User: The target is a tRNA_anti-like family protein from an unclassified Synechococcus.

Target sequence: MLEKTGLPLLLAIGLFAPKALAQIRIYNVNAIHDLYSENELAAKKLYHNKNAIVFGRVDKVDNEHVIIEGNSELGRLFCKYSDQDLNKILELREDSRVQVGGKLEISWAPFGMFLSMNDCRVI

Starting minibinder: MTKEELVAKIKALRAEHKALKEAGKATKRTGQDAMDKGIALLLHFADENNLPSDFLADPEEYGEIATAMQELKDLINS

Structure prediction before any mutation:
Amino acid sequence: MLEKTGLPLLLAIGLFAPKALAQIRIYNVNAIHDLYSENELAAKKLYHNKNAIVFGRVDKVDNEHVIIEGNSELGRLFCKYSDQDLNKILELREDSRVQVGGKLEISWAPFGMFLSMNDCRVI
Amino acid sequence: MTKEELVAKIKALRAEHKALKEAGKATKRTGQDAMDKGIALLLHFADENNLPSDFLADPEEYGEIATAMQELKDLINS
Repeated sequence: MLEKTGLPLLLAIGLFAPKALAQIRIYNVNAIHDLYSENELAAKKLYHNKNAIVFGRVDKVDNEHVIIEGNSELGRLFCKYSDQDLNKILELREDSRVQVGGKLEISWAPFGMFLSMNDCRVI
Repeated sequence: MTKEELVAKIKALRAEHKALKEAGKATKRTGQDAMDKGIALLLHFADENNLPSDFLADPEEYGEIATAMQELKDLINS
């Protein structure tokens, strides 16, 4: 029983893996808007302030954001890009497919709900 | 940017879109662009002032901003 402890050590190392790997994958931002319209509390609990990877098409790039296409005037995702991603940003065109990652935020106002990532990375 | 400057910028977006409508040049795309610019201004303002994502729910402090955005949205959809 002397040298069979190697497997428990490997498992122990796995148990201390950083939580930075826990991310929600969102393949359609419209699903967030649909859930919010049905149950605001559920949408906030599932998505607000969660680390996420969002897949979608670029609608446009402006001075601060890559805007990911959604089906409503407020149903878009505003990814605030960083200077680290500038080379990737400069290559984007309308309808480019992208993956963006960061902390997803739901904003609510009298005129409607909108989505952002303030610490957004283009992957 | 101040609250007053933000409101003025949103009102300018509305005026620009109104001019497009009067000239017969407004489209669904120009309306979406105006709305996107308004949201980008809100996000910039919130970041500069370290505001929470629901700051526009406070009518006493930020009601003018919310009203300006609602009036922009109403024009786009009229």

Reply: All structures and binding effects described here come from computational prediction, not laboratory measurement.

User: What do R29W and Q32R do together in the binder's second helix?

Reply: The pair underperforms the starting design in silico by a wide margin. Arg29 forms a salt bridge with target Asp59, whereas tryptophan finds no lasting partner. Arg32 reaches Asp59 instead, but loses glutamine's hydrogen bond to the target's Glu73 backbone and sits near positively charged Arg76. Neither replacement can be blamed alone.

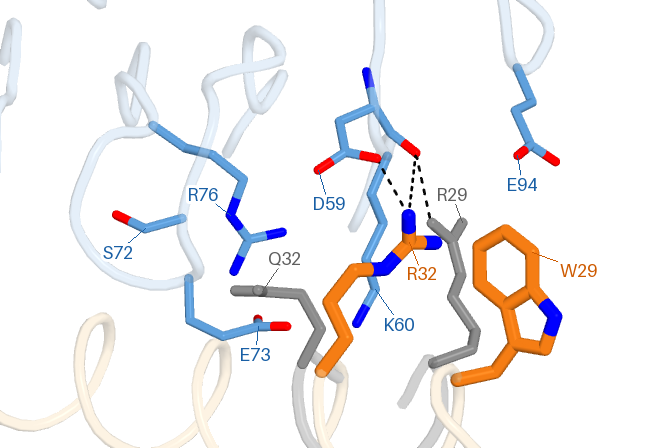
R29W and Q32R near target Asp59, Glu73 and Arg76, with old side chains gray, new ones orange and target residues blue. Each close-up shows one of several predicted models, with close polar atoms joined by dashes; the discussion ignores those that don't recur across predictions.

User: What about L56F, in the loop after that helix?

Reply: It underperforms in silico. Leu56 rests against target Ala109 and Phe111. Phenylalanine also reaches Trp108 and Phe114, but binder Lys73 loses touch with target Glu73. The larger ring may fit less well despite its reach.

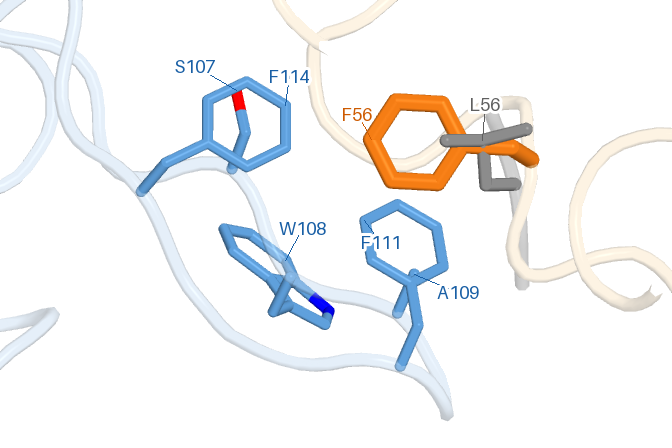
L56F with target Trp108, Ala109, Phe111 and Phe114.

User: And Q32H?

Reply: Histidine underperforms in silico. It still touches target Glu73 and Arg76, but the hydrogen bond to Glu73's backbone gives way to one between the binder's backbone and Arg76. Binder Met35 also leaves target Phe111, possibly weakening the nonpolar contact.

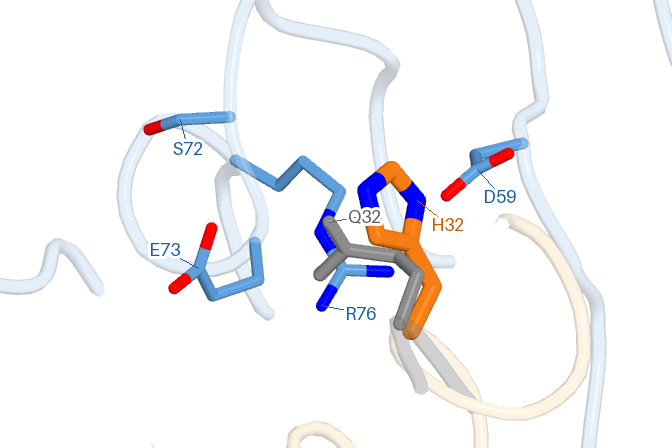
Q32H with target Glu73 and Arg76.

User: What happens with R29A?

Reply: It performs about the same in silico, so the start remains the working design. Alanine gives up arginine's salt bridge and hydrogen bond to target Asp59. These seem dispensable, or their loss is offset by removing a positive charge near target Arg76.

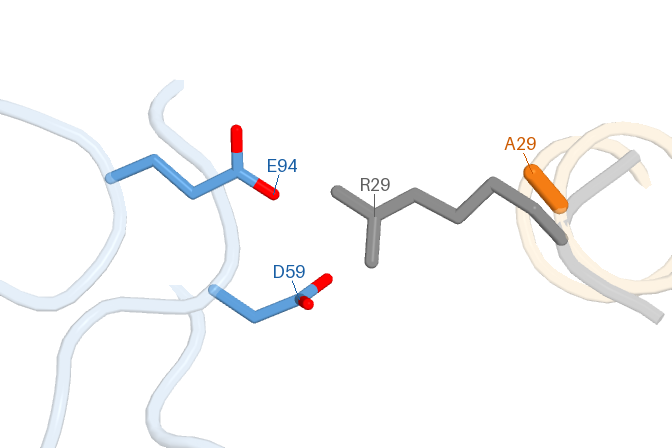
R29A with target Asp59 and Glu94.

User: How does S53F fare in the loop?

Reply: It underperforms heavily in silico. Ser53 hydrogen-bonds to target His48 and the Ile106 backbone, and touches Ser107. Phenylalanine only leans on His48, suggesting that this spot needs a small polar group.

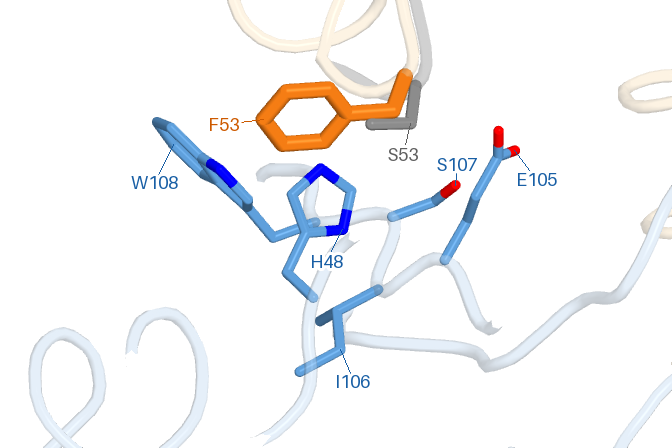
S53F with target His48, Ile106 and Ser107.

User: What if R29Y is combined with D33E on the second helix?

Reply: In silico, this combination underperforms severely. Tyr29 keeps none of arginine's hold on target Asp59. Glu33 has the same charge as aspartate but is longer, and it only grazes target Lys60, the former salt-bridge partner. This step cannot separate their effects.

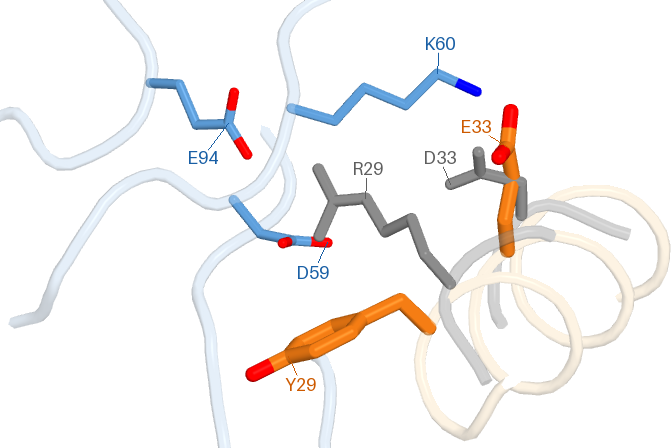
R29Y and D33E with target Asp59 and Lys60.

User: What does D36L do, a turn further along?

Reply: It underperforms sharply in silico. Asp36 pairs with target Arg76 and lies against Ile67 and Phe78. The leucine variant cannot be placed reliably on the target, so its contacts are unknown. A purely nonpolar group may be unwelcome beside Arg76.

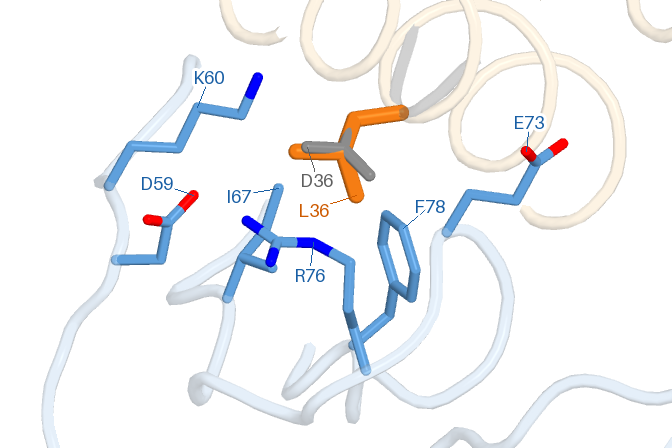
D36L, overlaid on the earlier pose, with target Ile67, Arg76 and Phe78.

User: And K73E, in the binder's third helix?

Reply: The charge reversal underperforms greatly in silico, and its placement is uncertain. Binder Lys73 lies against target Glu73 and donates a hydrogen bond to the Phe111 backbone. Glutamate cannot donate that bond and would probably repel the target's glutamate.

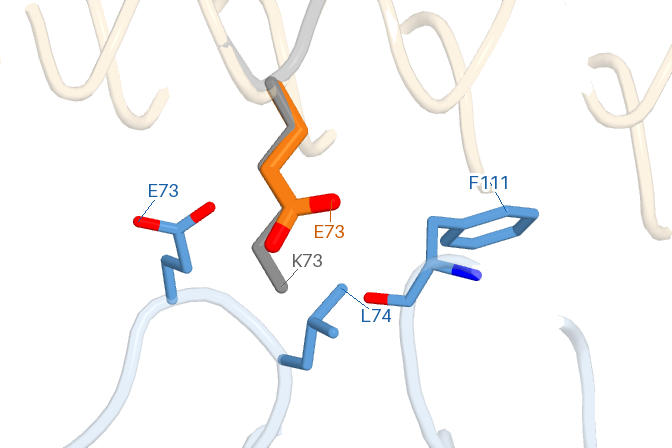
Binder K73E, overlaid on the earlier pose, with target Glu73 and Phe111.

User: What comes of I39F, in the second helix?

Reply: Phenylalanine underperforms in silico. Ile39 nestles among target Leu74, Phe78 and Phe114. The ring keeps Phe114 but otherwise meets Trp108, Phe111 and Gly112. The binder moves, and its Asp33 loses the salt bridge to target Lys60, suggesting the ring is too large for the original seat.

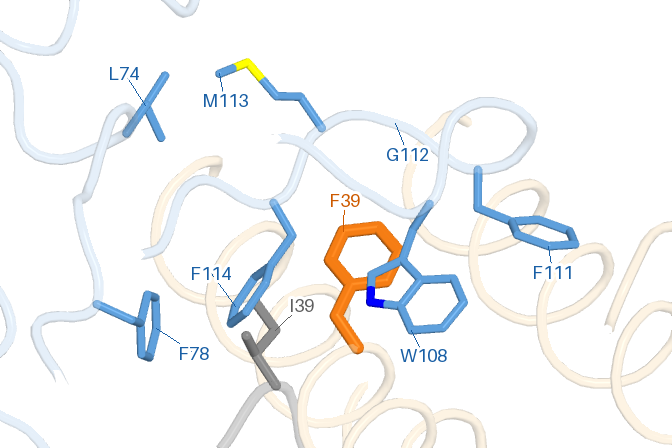
I39F with target Leu74, Phe78, Trp108, Phe111 and Phe114.

User: How about A66L, in the third helix?

Reply: This replacement underperforms in silico. Ala66 touches target Pro110, and leucine adds Phe111. However, binder Ile39, Leu42 and Ala57 lose contact with target Leu74, Phe114 and Trp108, respectively, as though the extra bulk props the interface open.

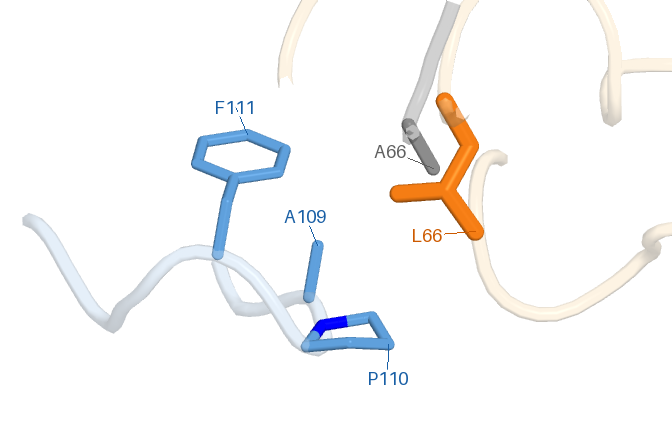
A66L with target Pro110 and Phe111.

User: What does D54F do in the loop?

Reply: It outperforms the start in silico and becomes the working design. Asp54 only brushes target Trp108, and phenylalanine is similarly peripheral, skimming His48, Ile106, Ser107 and Trp108. These faint contacts do not explain the gain.

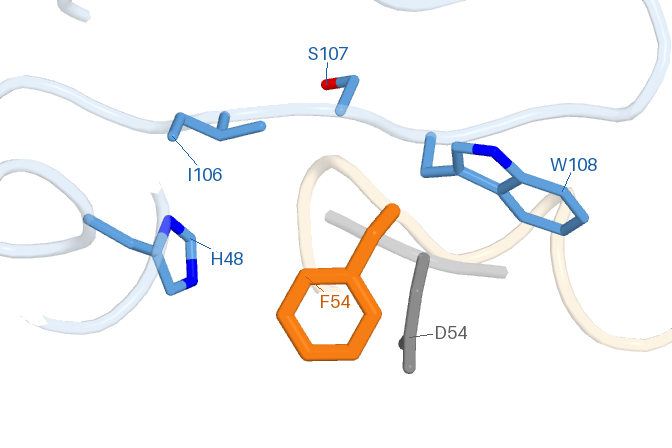
D54F with target His48, Ile106, Ser107 and Trp108.

User: What about D36S together with F54D?

Reply: Together they outperform the working design in silico, and both carry forward. Ser36 trades aspartate's salt bridges with target Lys60 and Arg76 for a hydrogen bond to Arg76, while still touching Phe78. The restored Asp54 now rests against target Trp108.

Only D36S now differs from the start, so it accounts for the gain over that design. Serine plausibly helps by staying polar while removing a negative charge near target Asp59.

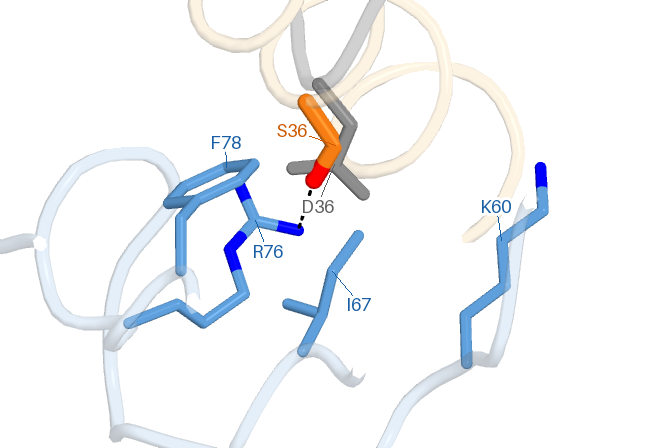
D36S with target Lys60, Ile67, Arg76 and Phe78.

User: How does I39T compare?

Reply: In silico, it underperforms the working design. Threonine keeps target Phe78 and Phe114 but loses Leu74, and binder Met35 comes away from target Glu73, Leu74 and Phe111. A smaller, more polar residue probably fills this hydrophobic patch poorly.

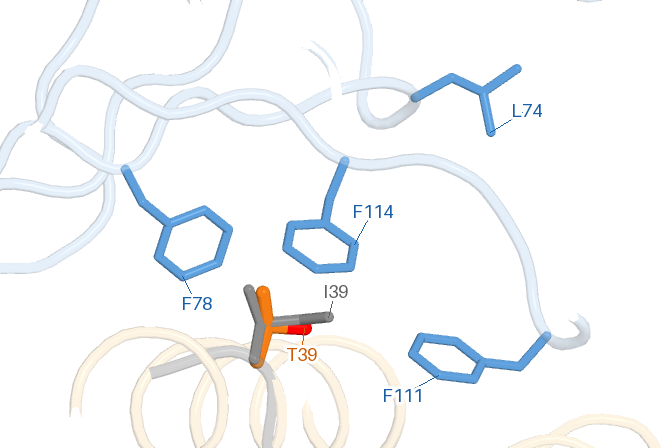
I39T with target Leu74, Phe78 and Phe114.

User: And R29Y on its own?

Reply: It underperforms by a large margin in silico. Arg29 here forms salt bridges with target Asp59 and Glu94, while the tyrosine variant has no dependable placement. Since alanine was tolerated earlier, the aromatic bulk is a likelier problem than the missing charge.

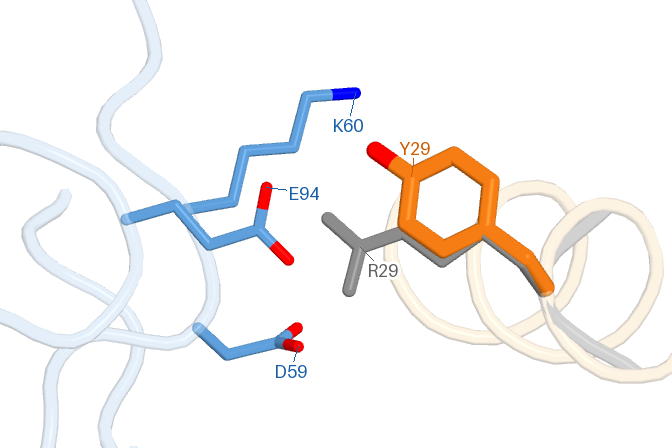
R29Y, overlaid on the earlier pose, with target Asp59, Lys60 and Glu94.

User: What happens with A57Q, in the loop?

Reply: Glutamine outperforms alanine in silico and joins the working design. Ala57 hardly reaches target Trp108, whereas Gln57 lies along Trp108 and Ala109 and hydrogen-bonds to the Trp108 backbone. Its length and amide group appear to fasten the loop to this target strand.

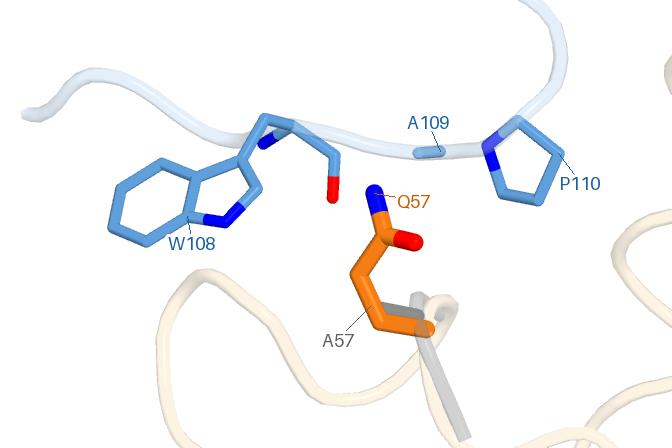
A57Q with target Trp108, Ala109 and Pro110.

User: What does S53I do nearby?

Reply: It underperforms in silico. Ser53 now hydrogen-bonds to target Glu105 and the Ile106 backbone, and its own backbone bonds with that of Trp108. Isoleucine touches His48, Glu105, Ser107 and Trp108 but loses those bonds. As with phenylalanine, nonpolar contact seems a poor substitute.

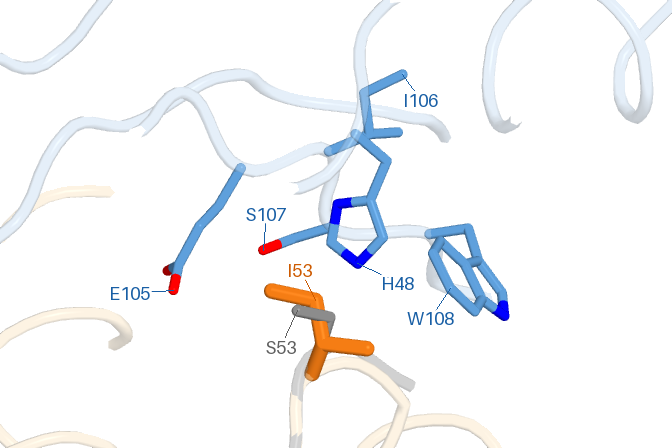
S53I with target His48, Glu105, Ile106, Ser107 and Trp108.

User: And L56Q, in the same loop?

Reply: The variant underperforms badly in silico, with no trustworthy position on the target. Leu56 sits against target Ala109, Phe111 and Phe114, a nonpolar surface that would probably leave glutamine's amide short of partners.

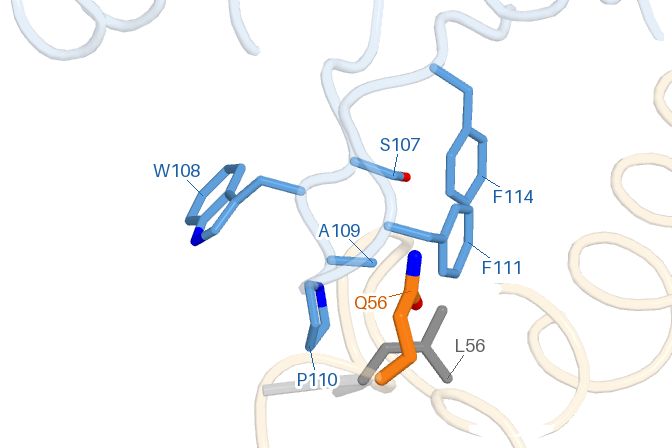
L56Q, overlaid on the earlier pose, with target Ala109, Phe111 and Phe114.

User: Which design is best overall?

Reply: The one carrying D36S and A57Q. It far outperforms the start in silico, and its interface is predicted with confidence.

Final sequence: MTKEELVAKIKALRAEHKALKEAGKATKRTGQDAMSKGIALLLHFADENNLPSDFLQDPEEYGEIATAMQELKDLINS

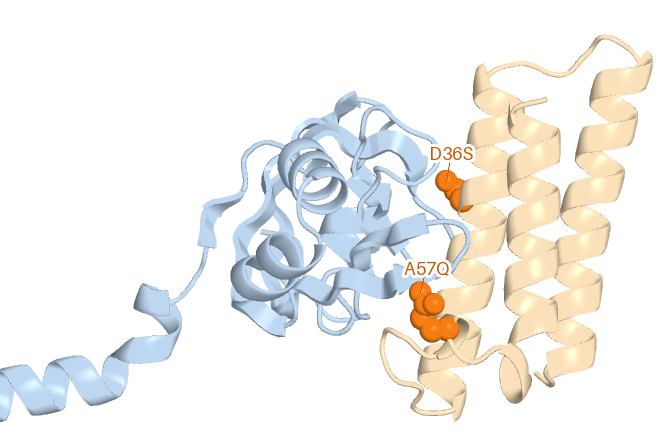
The final complex, with the target pale blue, the binder pale orange and side chains that differ from the start as orange spheres.

User: What does this target want from a binder?

Reply: The predictions favor a hydrophobic core of binder Met35, Ile39, Leu42, Leu43, Leu56 and Met69 covering target Leu74, Phe78, Phe111 and Phe114. Medium-sized aliphatic side chains suit binder positions 39 and 56, where both aromatic and polar replacements underperform, and small alanine does better than leucine at 66.

Around that core, they favor hydrogen-bonding binder residues: a small neutral one at 36 for target Arg76, serine at 53 and glutamine at 57 for the target strand from Glu105 to Ala109, and lysine at 73 for the target's Phe111 backbone. Binder Asp33 and Asp47 form salt bridges with target Lys60 and Lys80, though neither is tested alone.

In the binder, the predictions argue against aromatic bulk at 29, histidine at 32, large nonpolar groups at 36 or 53, and a negative charge at 73.